# Changing a nanobody's interface with a Staphylococcus phage protein

The nanobody covered a surface of this Staphylococcus phage protein where acidic and nonpolar side chains lay close together. One helix presented glutamates beside a methionine, another offered methionine, isoleucine and glutamine, and nearby loops added tyrosines.

Target sequence: MNTDTLCRMLMEEDYQFTDEGYEIVVSLYGKEVVIKDDTTVYEMIYDDVKKIAYDVTDVMIELQNVTPN

Starting nanobody: QVQLQESGGGLVQAGGSLTLSCAVSGLTDSLKAVGWFRQAPGKEREFVAAILLRIGVTYYTDSVKGRFTISRDNAKNTVFLQMNSLKPEDTAVYYCAAMRRGSQRRVPNPDSYDYWGQGTQVTVSS

The two are predicted to dock like this:
């Protein structure tokens, strides 16, 4: 996966995040979205749910499904 | 300031196609996203599609996925909504809207958009 590109897109779109090495933690609406690079996919974990993203674009799309509640 | 001007609305038969244009002028470097919303009589304004101007990622509401395509021209002054396989339920006033940078607001939320066009009517007949 291209995690450097993911971090650049997060920065360009004004997300608050930390790069923890093997995972990136995005802060949204007082929640944490954990993004793990699992070699062939990203695993996105929030609200006790796991979502699979197949590329950086899918990560950016799924972040818009995260809600304030 | 940013100004938005829609064009391309009209009457079309069900199953037909229509392309809406949104001419964007002013301080466009300050914009994060351009989107399309629509409002049918007696209904709330709803999100249709949006494009992030720096990274090019596109978003669509479920009812238009596979039928509508949002795009931006090479001069980056115009955003298009290509509407295919139109249905009578697509009948609405379509609005172009723009969101400023520096916001952690949701792309589908109309309250996140700072600038609005005047709207263009799309009517899909049976």
């Amino acid at each position: 996966m291209n995690t450097d590109t993911l971090c650049r897109m997060l920065m360009e779109e004004d997300y608050q995040f930390t790069d923890e090495g093997y995972e990136i933690v995005v802060s949204l609406y007082g929640k944490e979205v954990v993004i793990k690079d699992d070699t062939t996919v990203y695993e996105m974990i929030y609200d006790d749910v796991k979502k699979i993203a197949y590329d950086v674009t899918d990560v950016m799309i799924e972040l818009q499904n995260v809600t304030p509640n | 300031q940013v100004q938005l001007q829609e064009s391309g609305g009209g009457l079309v038969q069900a199953g037909g196609s229509l392309t809406l244009s949104c001419a964007v002028s002013g301080l466009t470097d300050s914009l994060k996203a351009v989107g399309w919303f629509r409002q049918a009589p007696g209904k709330e304004r709803e999100f249709v599609a949006a494009i992030l101007l720096r990274i090019g990622v596109t978003y669509y509401t479920d009812s238009v996925k596979g039928r509508f395509t949002i795009s931006r021209d090479n001069a980056k002054n115009t955003v298009f909504l290509q509407m295919n396989s139109l249905k009578p339920e697509d009948t609405a006033v379509y609005y172009c809207a723009a969101m400023r940078r520096g916001s952690q607001r949701r792309v589908p939320n109309p309250d996140s958009y700072d600038y609005w066009g005047q709207g263009t009517q799309v009517t899909v007949s049976s």

All structures and binding effects described here were predicted by computation, not measured. Residues are numbered sequentially along each chain, not by an antibody scheme. Each trial changed nanobody residues in the working design, the best so far, and was compared with it.

Trial 1. L52N+R54K altered CDR2, where Leu52 rested against target Glu13 and Arg54 formed a salt bridge with target Glu12. The variant ranked far worse and could not be placed reliably on the target. Lysine kept the positive charge, so the cost may have come from losing arginine's broad guanidinium group, leucine's packing, or both.

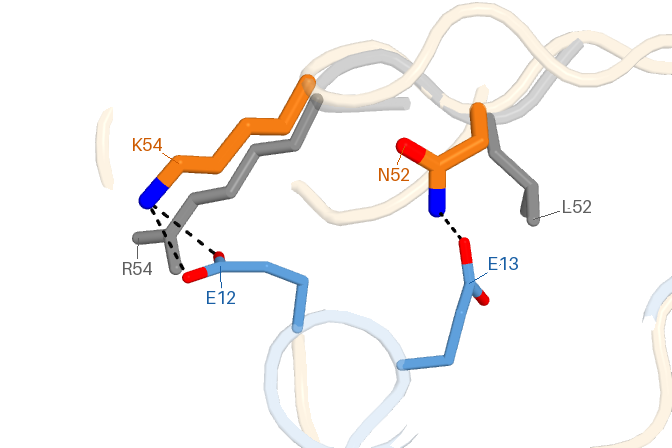
L52N+R54K beside target Glu12 and Glu13, with old side chains gray, new ones orange and target residues blue. Dashes in these pictures mark polar contacts in a single prediction; the description keeps to bonds found in a majority of the models.

Trial 2. I55Y+R101S replaced Ile55 of CDR2, nestled among target Met9, Glu12, Glu13 and Met60, and Arg101 of CDR3, hydrogen-bonded to the Glu12 backbone. Predicted binding was far weaker, with no dependable pose. Tyrosine may have been too bulky for that niche, and serine too short to reach the backbone.

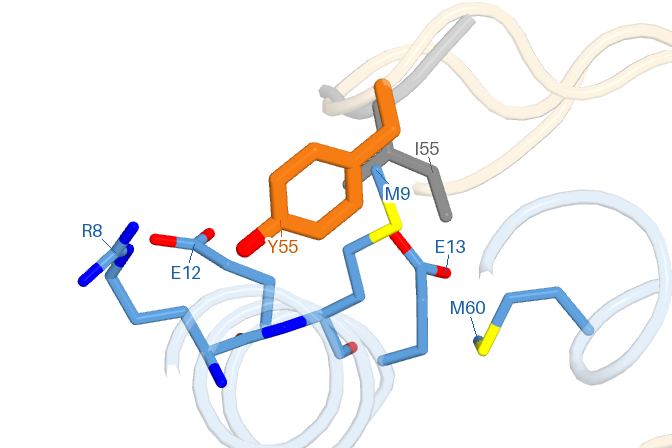
I55Y, laid onto the earlier design's pose, with target Arg8, Met9, Glu12, Glu13 and Met60.

Trial 3. R54S+I55L changed both the arginine paired with target Glu12 and the isoleucine touching target Met9 and Met60. This pair ranked far worse, and its position on the target was uncertain. Serine cannot form a salt bridge, a plausible cause, although leucine's different branching might also have mattered.

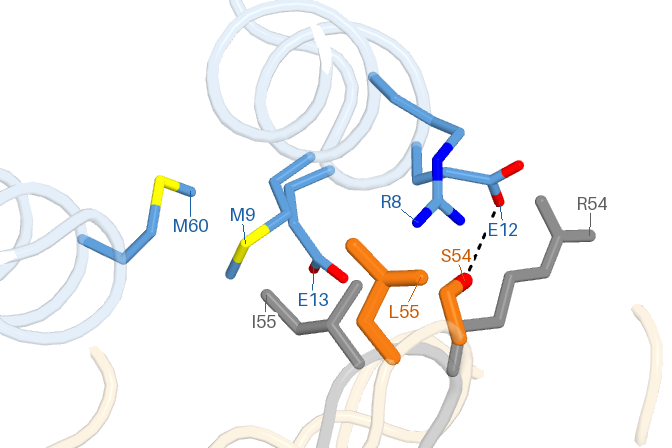
R54S+I55L near target Met9, Glu12, Glu13 and Met60.

Trial 4. L52G+R106L exchanged Leu52, lying against target Glu13, and Arg106 of CDR3, which leaned on target Tyr29 and hydrogen-bonded to the backbone of target Gln64. The design was predicted to bind far more weakly, and no convincing complex emerged. Glycine has no side chain and leucine's cannot hydrogen-bond, so both loops may have lost their hold.

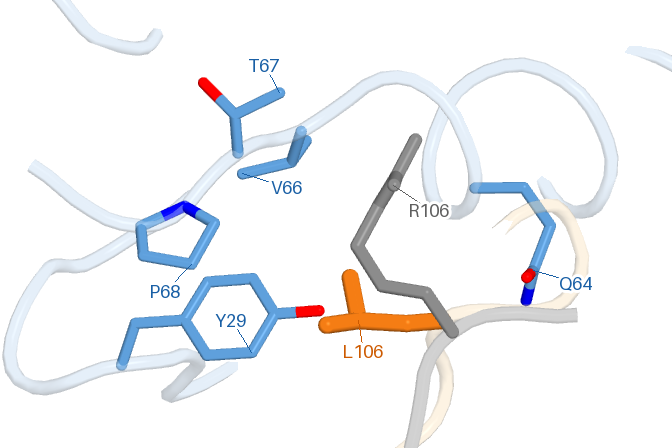
R106L with target Tyr29, Gln64, Val66 and Pro68.

Trial 5. K32Y+Y59L replaced Lys32 of CDR1, hydrogen-bonded to the backbone of target Glu13, and Tyr59 of CDR2, which bonded to the target's Met60 backbone and touched its Ile61 and Gln64. The ranking was essentially unchanged, and the changes were not kept. Tyr32 hydrogen-bonded to Glu13 and Gln64, while Leu59 still touched Ile61 and Gln64. Nanobody Arg105 gained hydrogen bonds to the target backbone as Arg101 lost its own, so gains and losses perhaps cancelled.

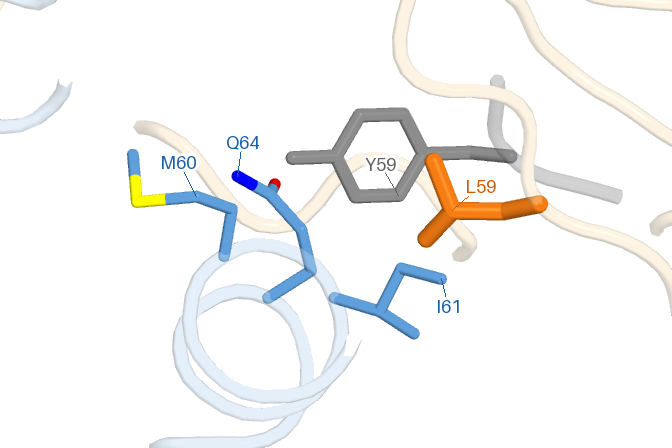
Y59L beside target Met60, Ile61 and Gln64.

Trial 6. Q104R+V107I altered CDR3, where Gln104 lay against target Tyr15 and Val107 met target Gln64 through packing and a hydrogen bond from its own backbone. The variant ranked worse and lacked a trustworthy pose. Both replacements were larger and may have crowded the loop's approach.

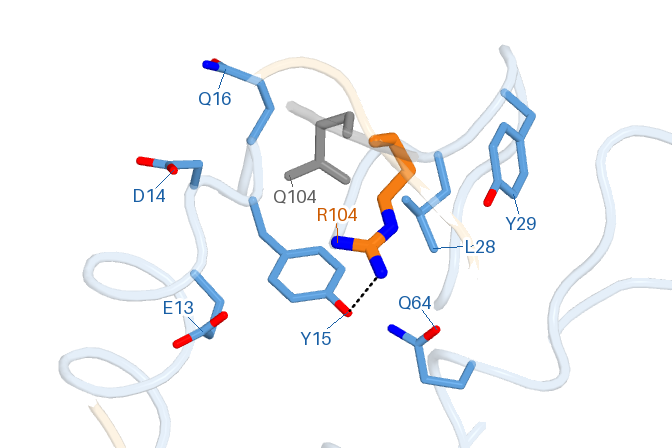
Q104R among target Asp14, Tyr15, Gln16, Leu28 and Tyr29.

Trial 7. Y59R+R106N changed residues that hydrogen-bonded to the target backbone, Tyr59 at Met60 and Arg106 at Gln64. Binding was predicted to be far weaker, and the arrangement of the complex was unclear. Since leucine had been tolerated at position 59 alongside K32Y, a charge near target Ile61 may have been unwelcome, though the shorter Asn106 could equally have been responsible.

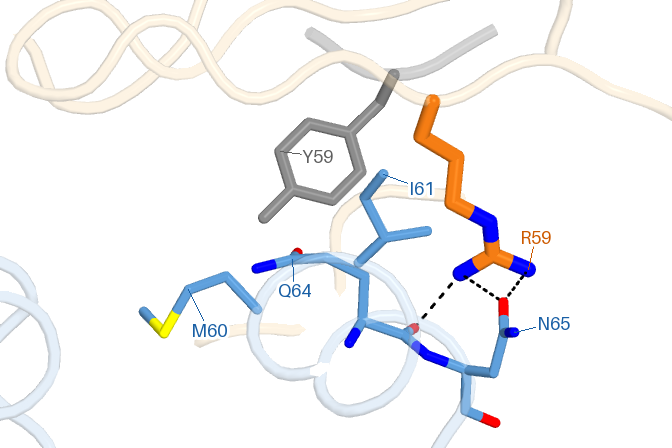
Y59R next to target Met60, Ile61, Gln64 and Asn65.

Trial 8. I55S+S103T replaced Ile55, in its niche by target Met9 and Met60, and Ser103 of CDR3, which only grazed target Asp14. The result ranked worse, without a reliable placement. Lost nonpolar packing at position 55 seemed the likelier cause, given how little Ser103 had touched.

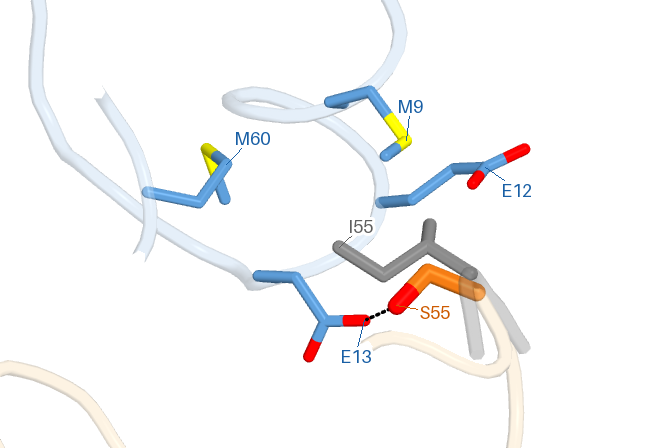
I55S with target Met9, Glu12, Glu13 and Met60.

Trial 9. R54L+Q104G exchanged Arg54, the charge partner of target Glu12, and Gln104, which rested on target Tyr15. It ranked far worse and gave no credible pose. Leucine offered the glutamate no opposite charge, and glycine may have loosened CDR3.

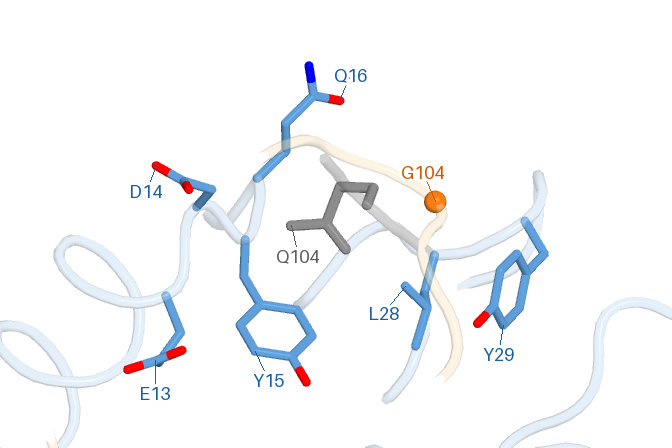
Q104G near target Asp14, Tyr15, Gln16, Leu28 and Tyr29.

Trial 10. K32R+L52S changed the residues around target Glu13, with Lys32 bonded to its backbone and Leu52 lying against it. The variant ranked far better and became the working design. Arg32 kept the backbone bond and added packing and a salt bridge with Glu13, while Ser52 hydrogen-bonded to the same glutamate. Nanobody Val57 shifted from target Met60 to Ile61, and Tyr59 lost its bond to Met60. Giving the carboxylate both a positive charge and a small hydroxyl donor probably outweighed that loss, although neither change was tested alone.

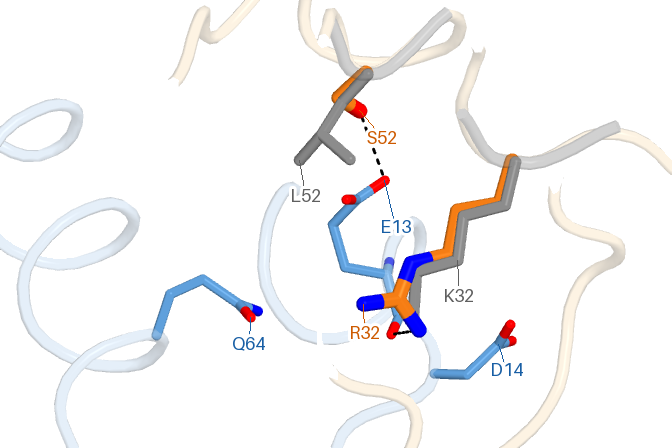
K32R+L52S beside target Glu13, Asp14 and Gln64.

Trial 11. S103G+Q104L replaced Ser103, still at the fringe of target Asp14, and Gln104, which now lay against target Leu28 and Tyr29 and hydrogen-bonded to the Tyr29 backbone. This design was predicted to bind far more weakly and could not be positioned with confidence. Leucine lacked the amide for that bond, and glycine may have made the loop too flexible.

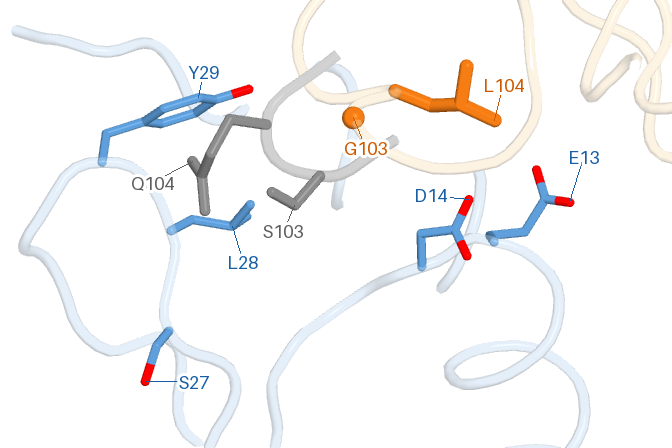
S103G+Q104L, laid onto the earlier design's pose, with target Asp14, Ser27, Leu28 and Tyr29.

Trial 12. R105K+R106T altered neighbouring CDR3 arginines, of which Arg105 brushed target Gln64 and Arg106 hydrogen-bonded to its backbone. The pair ranked better and was carried forward. Lys105 remained peripheral, but Thr106 fitted against target Leu28, Tyr29 and Gln64, bonding to Tyr29 through both backbone and side chain. Nanobody Ser103 and Gln104 also reached target Gln16, and Pro108 met Gln64. The contacts suggested that a compact polar residue let CDR3 settle closer, though Lys105 may have contributed.

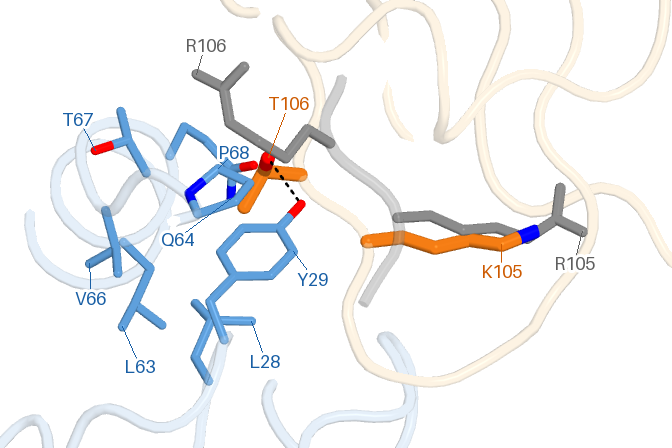
R105K+R106T with target Leu28, Tyr29, Leu63 and Gln64.

Trial 13. S52R+I55N replaced Ser52, hydrogen-bonded to target Glu13, and Ile55, still against target Met9 and Met60. The ranking was far worse, with no well-defined complex. Arginine may have been too large despite its complementary charge, and asparagine was probably a poor partner for the methionines.

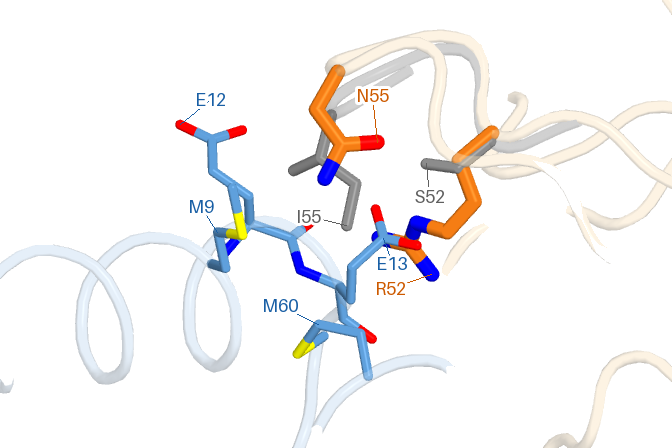
S52R+I55N, laid onto the earlier design's pose, with target Met9, Glu12, Glu13 and Met60.

Trial 14. R32Y+T106L exchanged Arg32, salt-bridged to target Glu13, and Thr106, hydrogen-bonded to target Tyr29. Far weaker binding was predicted, and the pose was uncertain. Tyrosine had been tolerated at position 32 in trial 5, but here it displaced a salt bridge while leucine removed a hydroxyl, and either loss could explain the result.

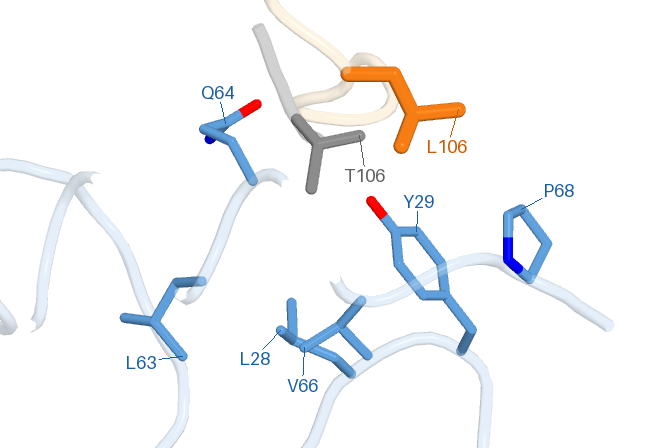
T106L among target Leu28, Tyr29, Leu63 and Gln64.

Trial 15. S103P+P108R changed CDR3 at Ser103, which touched target Gln16, and Pro108, which touched target Gln64. The variant was predicted to bind more tightly and became the working design. Both new residues preserved those contacts, and Arg108 added a hydrogen bond to target Asn65. Nanobody Arg54 bonded to the backbone of target Glu12 and recovered a salt bridge with it that had lapsed. Proline may have stiffened the loop while arginine extended its reach, but their contributions were not separated.

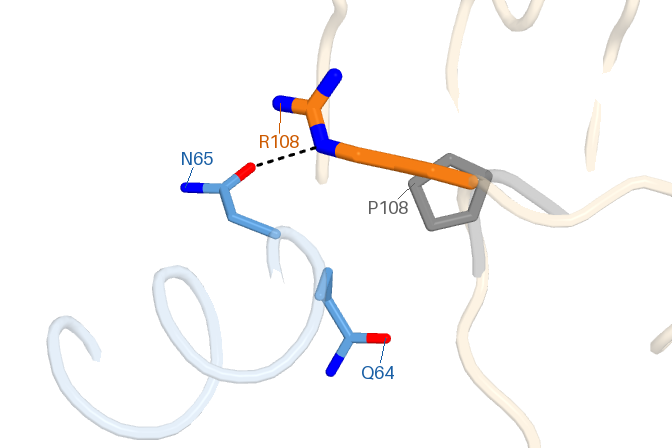
P108R beside target Gln64 and Asn65.

Trial 16. R54K+N109D replaced Arg54, which held both the side chain and backbone of target Glu12, and Asn109 of CDR3, hydrogen-bonded to target Tyr29. It ranked far worse. Lys54 hardly reached target Glu12 or Glu13, and Asp109 made no lasting contact. Lysine apparently could not reproduce arginine's bonding geometry, and an added negative charge may have suited this acidic target poorly.

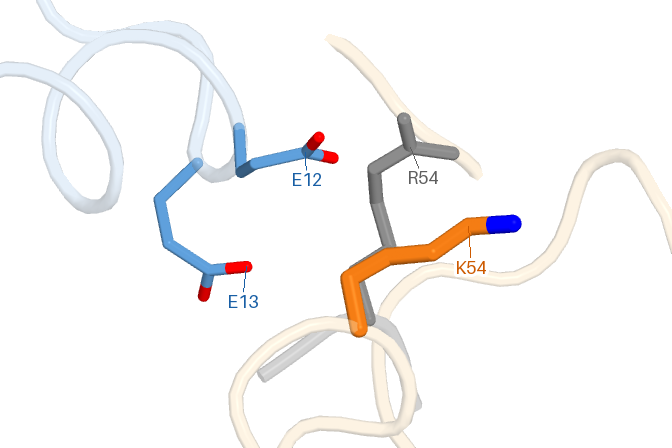
R54K near target Glu12 and Glu13.

Trial 17. S52P+T106H changed hydroxyl-bearing residues, Ser52 bonded to target Glu13 and Thr106 to target Tyr29. Predicted binding was far weaker. Pro52 scarcely met Glu13, while His106 still touched Tyr29 but bonded instead to the backbone of target Gln64 and Val66. Nanobody Arg32 moved its salt bridge from Glu13 to target Asp14, and Arg54 lost its bonds to target Glu12. The new contacts apparently could not repay the disruption around the glutamates.

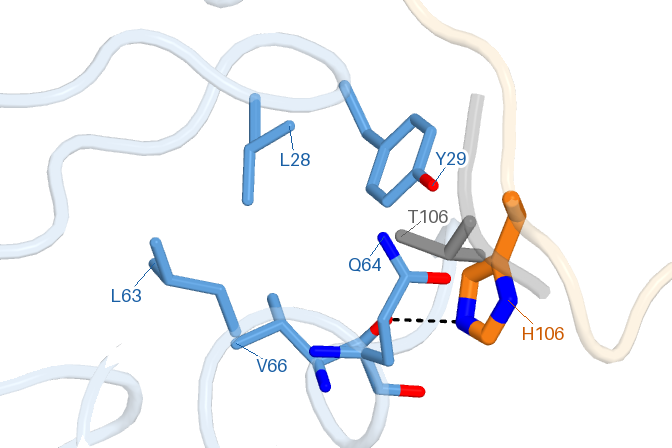
T106H with target Leu28, Tyr29, Gln64 and Val66.

Trial 18. Y59A+G102E replaced Tyr59, lying against target Ile61 and Gln64, and Gly102 of CDR3, whose backbone hydrogen-bonded to target Asp14. The variant ranked far worse and had no dependable placement. Alanine was probably too small to cover the helix, and glutamate may have been repelled by Asp14.

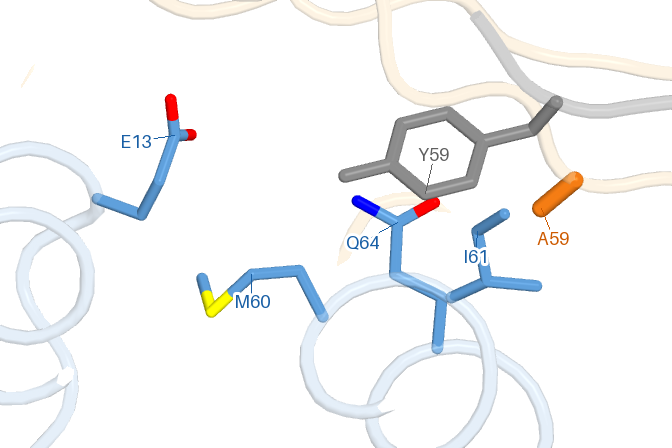
Y59A near target Glu13, Met60, Ile61 and Gln64.

The best design came from trial 15 and carried K32R+L52S+S103P+R105K+R106T+P108R. It ranked far better than the starting nanobody, and its interface was predicted with confidence.

Final nanobody: QVQLQESGGGLVQAGGSLTLSCAVSGLTDSLRAVGWFRQAPGKEREFVAAISLRIGVTYYTDSVKGRFTISRDNAKNTVFLQMNSLKPEDTAVYYCAAMRRGPQKTVRNPDSYDYWGQGTQVTVSS

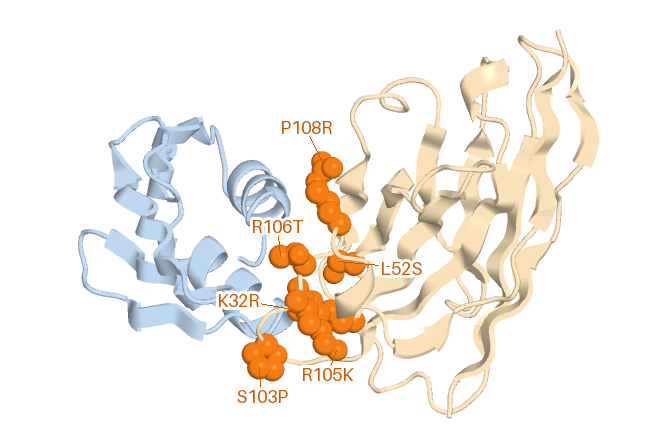
The whole final complex, with the target pale blue, the nanobody pale orange and side chains that differ from the start as orange spheres.

The predictions favored a binder that met the target's acidic stretch with arginines and a small hydrogen-bond donor: Arg54 for Glu12, Arg32 and Ser52 for Glu13, and Arg101, aided by the Gly102 backbone, for Asp14. Alongside these, they favored nonpolar bulk, with Ile55 against target Met9 and Met60, and Tyr59, or possibly leucine, against target Ile61 and Gln64.

In CDR3, the preferred design used the amide of Gln104 to reach target Gln16 and the backbone of Ser27 and Tyr29, and the compact Thr106, with Asn109 and Ser112, to hydrogen-bond to Tyr29. Pro103 rested on Gln16, Val107 and Arg108 covered target Gln64, and Arg108 also reached target Asn65.

Because changes came in pairs, warnings about single positions remain inferences. The predictions disfavored variants that replaced Arg54, even with lysine, disturbed Ile55 or Gln104, traded the hydroxyls at 52 and 106 for bulky or nonpolar groups, or put acidic side chains at 102 or 109.